# Substitutions in a nanobody against a DjlA N-terminal domain-containing protein

The target is a co-chaperone DjlA N-terminal domain-containing protein from Hyphomicrobiales.

Target sequence: MDEAKANAREHFFAAIRTLAASSDSIQTRLINATESILQVTINEFEGDRELKIRFARILDLLAVDQDDLERTAVETAAHMTDFEAVKVADLICDFFIDLH

Starting nanobody, numbered sequentially along the chain: QVQLQESGGGLVQAGGSLRLSCTASGRTFSTYEIGWFRQAPGKEREFVATVAGRGRYTDYADSVKGRFTISRDNAKNTVYLQMNSLKPEDTAVYYCAAVDLYVYTRADDFPYWGQGTQVTVSS

Here is the predicted structure of the unmutated complex.
């Protein structure tokens, strides 16, 4: 049982549900999913360097600005191509699988 | 494709400082995460530090935390490793490595490597 990752599993599941349960553009779905992802902090992965780095990569692709996380993510996702947005969504799904 | 060139290595006394540079050629430097690794003679290569493409997230090996700082300047296609309070056990060949974040998802999956620069810390 890996209780250290329970918060991450919960919020990434919510992010995946957001990505799946809408007819909006993939960019809009990513914007909405980011809210759940931001409920997870990088310190939750201190015992697992691979997951820590992969989580940091997801935040970097969303262009999370430490000063204004939500606004920066909105601006970044809105300017992604469909290919880029789909790749980020795929990384979110792969990350969720590996949280178990 | 990206090509990486390290510089800044050399001989330094314990307690001293060095700054390594890793300069990239090629397109889309900002989508590449850059890491520093080192390998001492007879030992396996080990992770030192990494910085994400936009520079907002960094990670360090426990053995260097508080002494080494990684940073990047995307306008110059360069990543720096500032090494302070150097110890003899920091002696190694230092390599920079890169991964395109849109292609690779695993932490240990760095397909592009520089040739390395020697750092020697005398006691």
């Amino acid at each position: 049982m890996d209780e250290a990752k329970a918060n991450a599993r919960e919020h990434f599941f919510a992010a995946i549900r957001t990505l799946a349960a809408s007819s909006d553009s993939i960019q809009t779905r990513l914007i909405n999913a980011t809210e759940s992802i931001l409920q997870v902090t990088i310190n939750e992965f201190e015992g697992d360097r691979e997951l820590k780095i992969r989580f940091a990569r997801i935040l970097d692709l969303l262009a999370v600005d430490q000063d204004d996380l939500e606004r920066t993510a909105v601006e970044t996702a809105a300017h992604m191509t469909d290919f880029e947005a789909v790749k980020v969504a795929d990384l979110i799904c792969d990350f969720f699988i590996d949280l178990h | 494709q990206v090509q990486l060139q390290e510089s800044g290595g050399g001989l330094v006394q314990a307690g001293g400082s060095l700054r390594l540079s890793c300069t990239a050629s090629g397109r889309t430097f900002s989508t590449y995460e850059i890491g520093w690794f080192r390998q001492a003679p007879g030992k396996e290569r080990e992770f030192v530090a990494t910085v994400a493409g936009r520079g907002r997230y960094t990670d360090y090996a426990d053995s260097v935390k508080g002494r080494f700082t990684i940073s990047r300047d995307n306008a110059k296609n360069t990543v720096y490793l500032q090494m302070n309070s150097l110890k003899p056990e920091d002696t190694a060949v230092y390599y920079c490595a890169a991964v395109d974040l849109y292609v690779y998802t695993r932490a240990d999956d760095f397909p592009y490597w520089g040739q390395g620069t020697q750092v020697t810390v005398s006691s």

All structures and effects on binding described here are a model's estimates, presumably reasonable, but computed rather than measured.

## 1. A52D and F110E

Together, A52D in CDR2 and F110E in CDR3 are predicted to be deleterious. Binder A52 rests against target D60, and F110 grazes target R57. The variant cannot be placed reliably on the target. An aspartate beside D60 may be repelled, although neither substitution is tested alone.

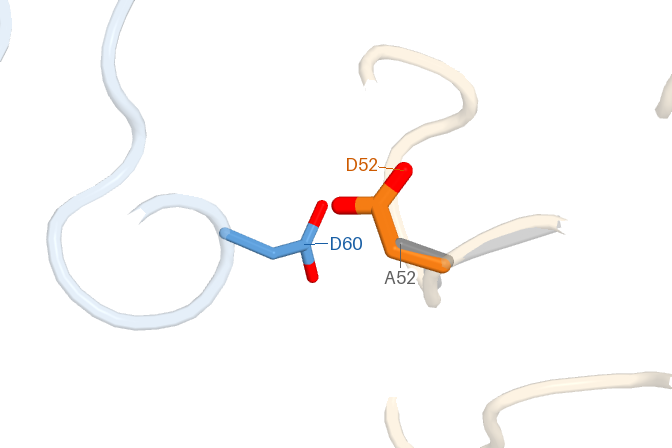
A52D near target D60, with the variant overlaid on the earlier pose (old side chain gray, new orange, target residues blue). These views use one predicted model apiece and draw its polar contacts as dashes; only those that persist from model to model count as bonds in the text.

## 2. L101G

Predicted affinity is lower with L101G in CDR3. The leucine lies against target R57 and L61, and with glycine the binding mode becomes uncertain. Glycine probably gives up useful nonpolar contact and loosens the loop.

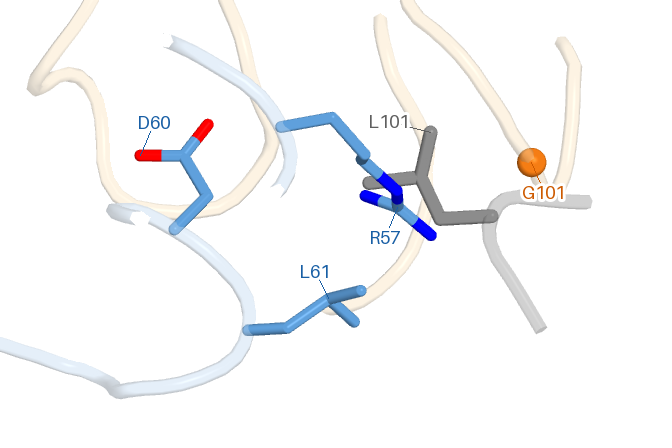
L101G with target R57, D60 and L61.

## 3. G53N, R54M, V99W and A107Y

Combining G53N and R54M in CDR2 with V99W and A107Y in CDR3 weakens predicted binding. Binder G53 and R54 hydrogen-bond to target D60, V99 skims target R57, and A107 sits against target E50 and I53. No dependable complex emerges. Lost charge near D60 and crowding in CDR3 are both plausible causes.

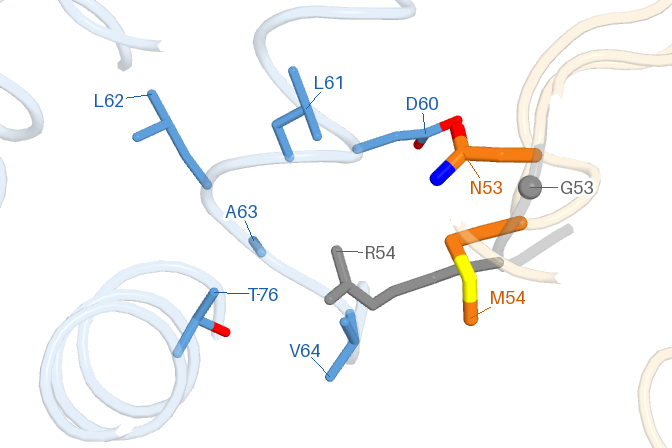
R54M and G53N with target D60, L61 and A63.

## 4. V99S and R106E

The CDR3 pair V99S and R106E is predicted to be deleterious. Binder V99 has only marginal contact with target R57, which R106 hydrogen-bonds through its backbone. The variant's placement is unresolved. Since glutamate has the same backbone, the earlier contacts offer no clear explanation.

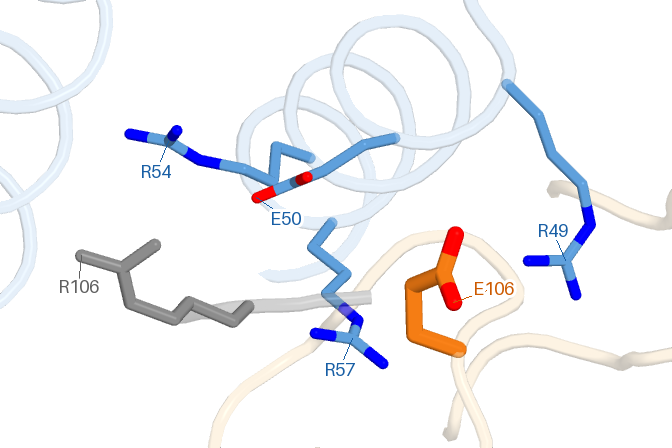
R106E near target R49, E50 and R57, with the variant overlaid on the earlier pose.

## 5. E33D and Y102S

With E33D in CDR1 and Y102S in CDR3, predicted binding is weaker. Binder E33 forms a salt bridge with target R57, while Y102 covers target L61, E84 and K87. The model finds no convincing arrangement for the variant. Aspartate may be too short for the bridge, and serine too small to replace the ring.

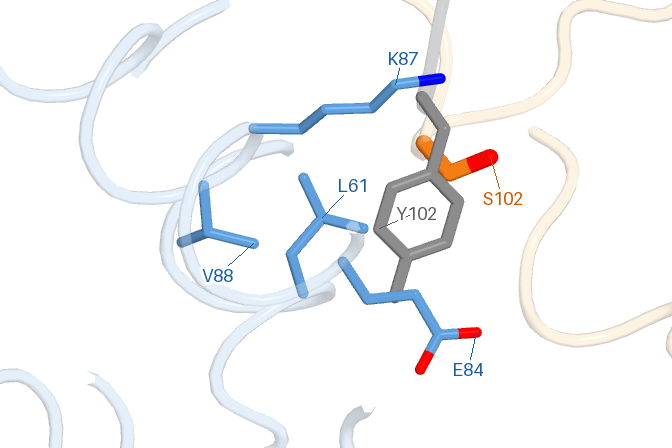
Y102S with target L61, E84, K87 and V88.

## 6. Y57D and A107W

Y57D in CDR2 with A107W in CDR3 gives lower predicted affinity. Binder Y57 leans on target I42 and A56, and A107 on target E50 and I53. The new contacts cannot be assigned with confidence. Either a charge on a nonpolar patch or a bulky ring in place of a methyl group could be responsible.

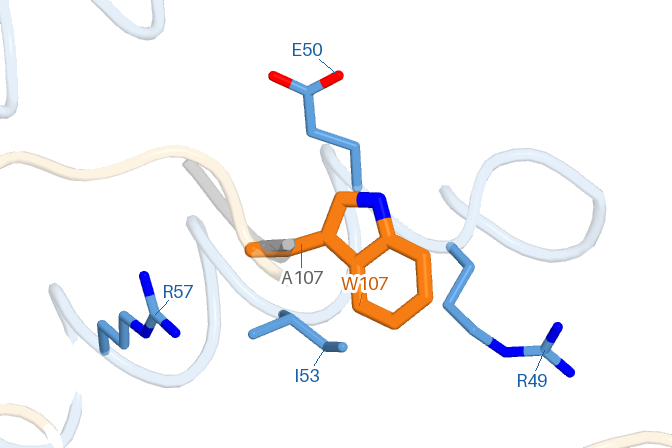
A107W with target E50, I53 and R57.

## 7. Y57H, L101I, Y104N and F110N

Y57H in CDR2, joined by L101I, Y104N and F110N in CDR3, is predicted to be deleterious. Binder Y57 and L101 supply nonpolar contacts, whereas Y104 has no consistent partner and F110 only brushes the target. The variant has no trustworthy pose, perhaps because histidine is more polar or isoleucine branches differently. The starting sequence remains the working design.

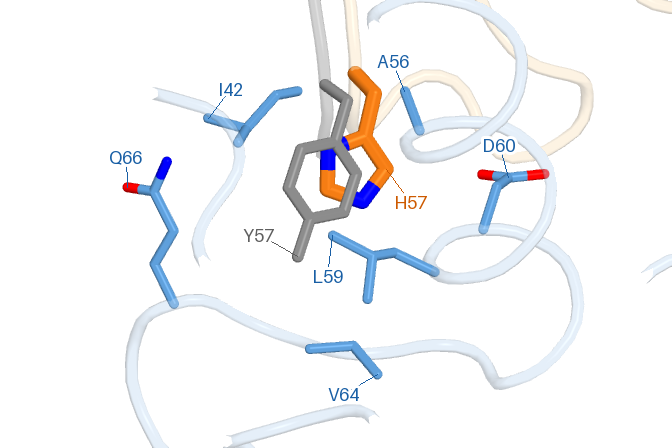
Y57H with target I42, A56, L59 and D60.

## 8. Y57F and R106S

Predicted affinity is higher with Y57F in CDR2 and R106S in CDR3, and both enter the working design. Binder F57 keeps target I42 and A56 and also reaches L59 and D60, suggesting that this largely nonpolar patch suits a ring without a hydroxyl. S106 preserves the backbone hydrogen bond to target R57.

Elsewhere, binder D59 meets target I53, Y102 meets target V88, and Y104 hydrogen-bonds to target R54, while T105 leaves target L91. The gain cannot be assigned to either substitution alone.

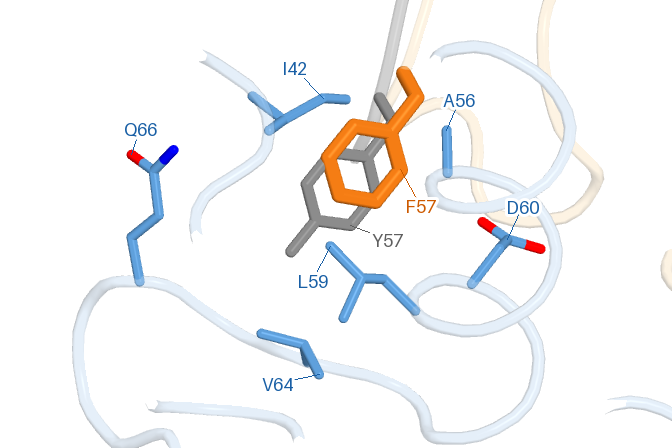
Y57F with target I42, A56, L59 and D60.

## 9. Y104P

Y104P in CDR3 makes predicted binding much weaker. In the working design, this tyrosine hydrogen-bonds to target R54 and D98 and lies against target R54, L91, D94 and F95. With proline, no reliable complex is found. In this sequence context, the loop apparently cannot compensate for the lost contacts or the constrained backbone.

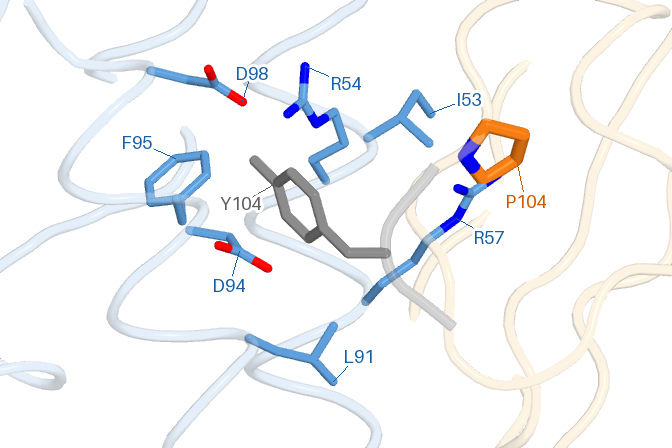
Y104P near target R54, L91, F95 and D98, with the variant overlaid on the earlier pose.

## 10. F57L and F110L

F57L in CDR2 and F110L in CDR3 are together predicted to be strongly deleterious, and the variant's position on the target is uncertain. Binder F57 spans target I42, A56, L59 and D60, whereas F110 hardly reaches target R57. Loss of the ring at 57 is therefore the likelier cause, though it is not isolated.

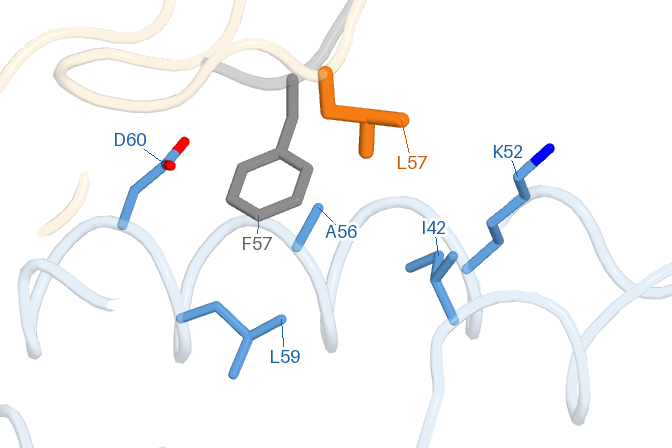
F57L with target I42, A56, L59 and D60.

## 11. A107L

Predicted affinity falls sharply with A107L in CDR3. The alanine fits against target E50 and I53, with backbone hydrogen bonds to target E50 and R57. Leucine yields no credible pose. Such a close backbone approach probably leaves little room, consistent with the tyrosine and tryptophan variants of steps 3 and 6.

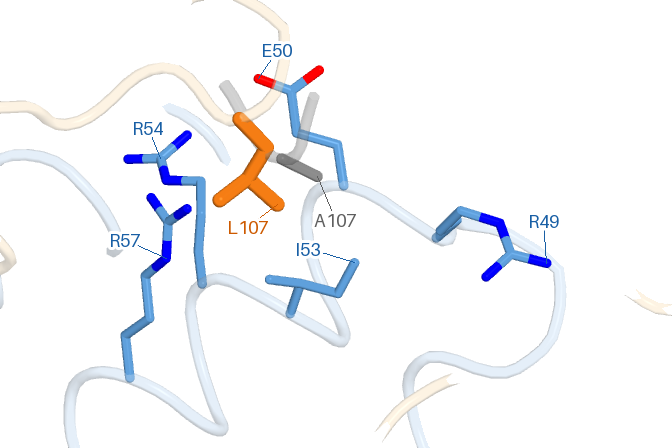
A107L with target E50, I53 and R57.

## 12. A52S, G55N, D108Y and F110L

A52S and G55N in CDR2, with D108Y and F110L in CDR3, lower predicted affinity. Binder S52 and the N55 backbone gain hydrogen bonds to target D60, and L110 stays peripheral. Y108 replaces a salt bridge to target R49 with simple contact, although binder D59, Y60 and D62 make new interactions with that arginine.

Binder R54 loses target A63, and R56 loses target D65, including their salt bridge. These losses may outweigh the added hydrogen bonds.

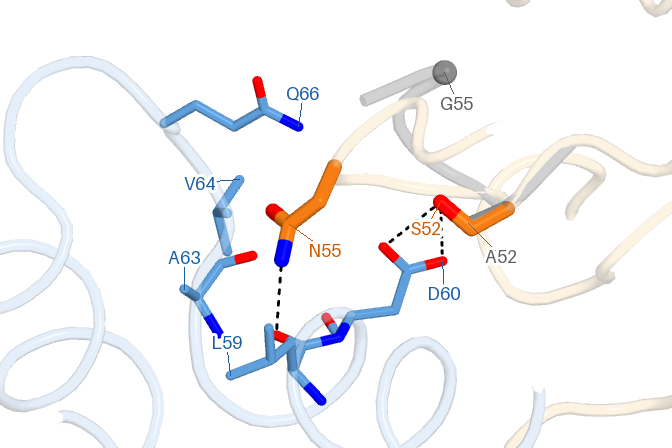
G55N and A52S near target D60, A63 and V64, with the old binder overlaid on the new pose.

## 13. R56I

R56I in CDR2 is predicted to be beneficial and joins the working design. The arginine touches target D65 and forms a salt bridge with it, whereas isoleucine lies along target A63, V64 and D65. Nonpolar contact with this loop seems to be worth more than the ion pair, which may be weakened by surrounding water.

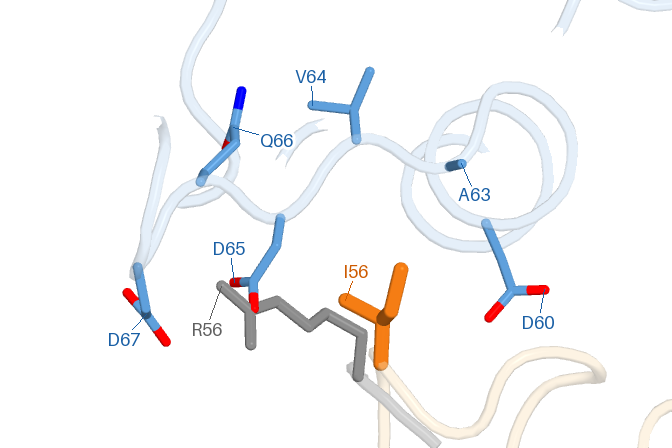
R56I with target A63, V64 and D65.

## 14. A52T, V103I, Y104P and F110Y

Predicted binding is stronger with A52T in CDR2 and V103I, Y104P and F110Y in CDR3, and all four are carried forward. Binder T52 keeps its contact with target D60 and adds a hydrogen bond, as do the backbones of G55 and I56. P104 rests on target R57 and L91, giving up the tyrosine's hydrogen bonds. Neither I103 nor Y110 makes lasting contact.

Binder D59 leaves target I53, Y102 leaves target K87, and S106 loses its bond to target R57. Y104P alone is predicted to be strongly deleterious in step 9, so its effect depends on context. A richer network around D60 may compensate, or the other CDR3 substitutions may accommodate the proline.

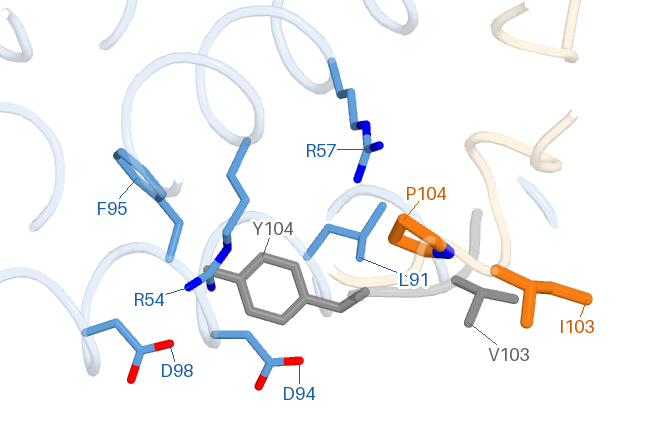
Y104P and V103I with target R54, R57 and L91.

## 15. L101Y and P104D

The CDR3 substitutions L101Y and P104D give much lower predicted affinity. Binder Y101 still contacts target R57 and L61, but D104 abandons R57 and L91 and only grazes target K87. Binder Y102 trades target V88 for K87, I56 loses target D65, and the T105 backbone loses its hydrogen bond to target R57. A charge beside L91 or a larger residue at 101 may displace the loop.

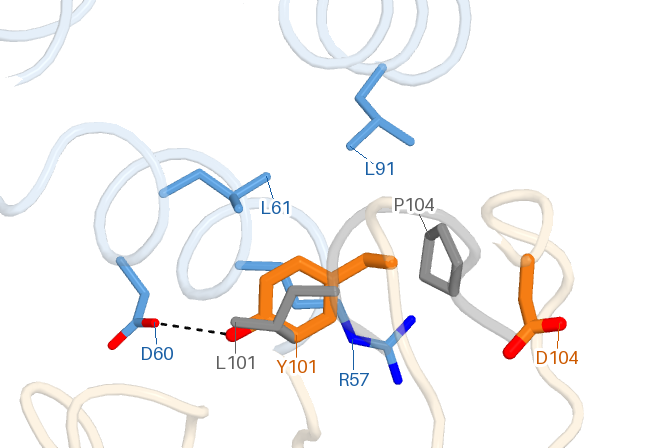
L101Y and P104D with target R57, L61 and L91.

## 16. G53A, R54K, F57V and D59I

In CDR2, G53A, R54K, F57V and D59I are jointly predicted to be strongly deleterious. Binder A53 retains the backbone bond to target D60. K54 keeps its bonds to target D60 and L61 but loses R71 and A63, and V57 no longer reaches target I42. I59 exchanges the salt bridge to target R49 for contact with K52 and I53.

Binder E33, T50 and T52 gain contacts, while I56 loses target D65 and Y102 loses target V88. The shorter side chains and missing salt bridge probably cost more than is gained.

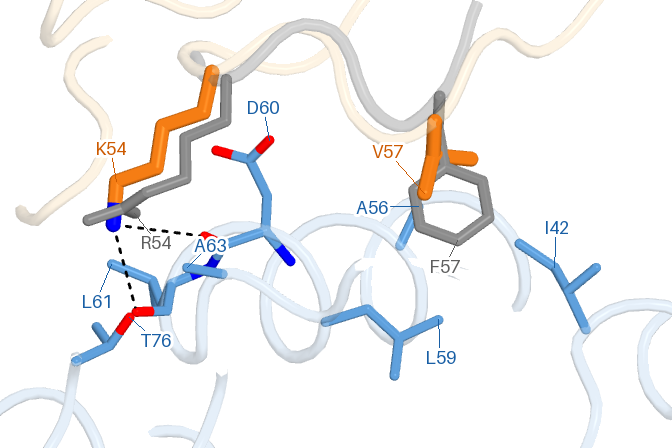
R54K and F57V with target I42, A56, D60 and A63.

## The final design and the target's preferences

The best design is that of step 14, carrying A52T, R56I, Y57F, V103I, Y104P, R106S and F110Y. Its predicted binding is much stronger than at the start, and its interface is modelled with confidence.

Final sequence: QVQLQESGGGLVQAGGSLRLSCTASGRTFSTYEIGWFRQAPGKEREFVATVTGRGIFTDYADSVKGRFTISRDNAKNTVYLQMNSLKPEDTAVYYCAAVDLYIPTSADDYPYWGQGTQVTVSS

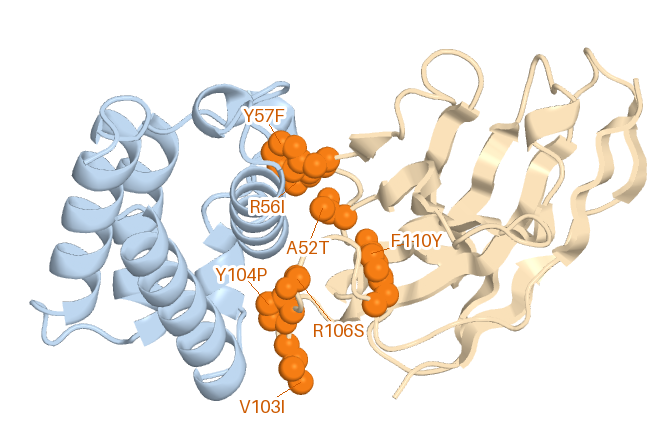
The final complex, with the target pale blue, the binder pale orange and side chains that differ from the start as orange spheres.

The predictions favor a CDR2 that surrounds target D60 with hydrogen bonds, from threonine at binder position 52 and the backbone of 53 to 56, with arginine retained at 54. Beside it, they favor isoleucine at 56 against the target's A63–D65 loop and phenylalanine at 57 over target I42, A56 and L59.

Acidic binder residues pair with target arginines: E33 with R57, and D59 and D108 with R49. In CDR3, the favored design has L101 and Y102 covering target L61, and a small alanine at 107 that lets the backbone approach target E50. Proline at 104 appears suitable only alongside the other step 14 substitutions.

The clearest changes to avoid are removing the side chain at binder position 101 and enlarging the one at 107. On evidence from combined substitutions only, the predictions also disfavor acids at 52 or 104, smaller or more polar residues at 57, and shortening or neutralizing the acids that meet target R49 and R57.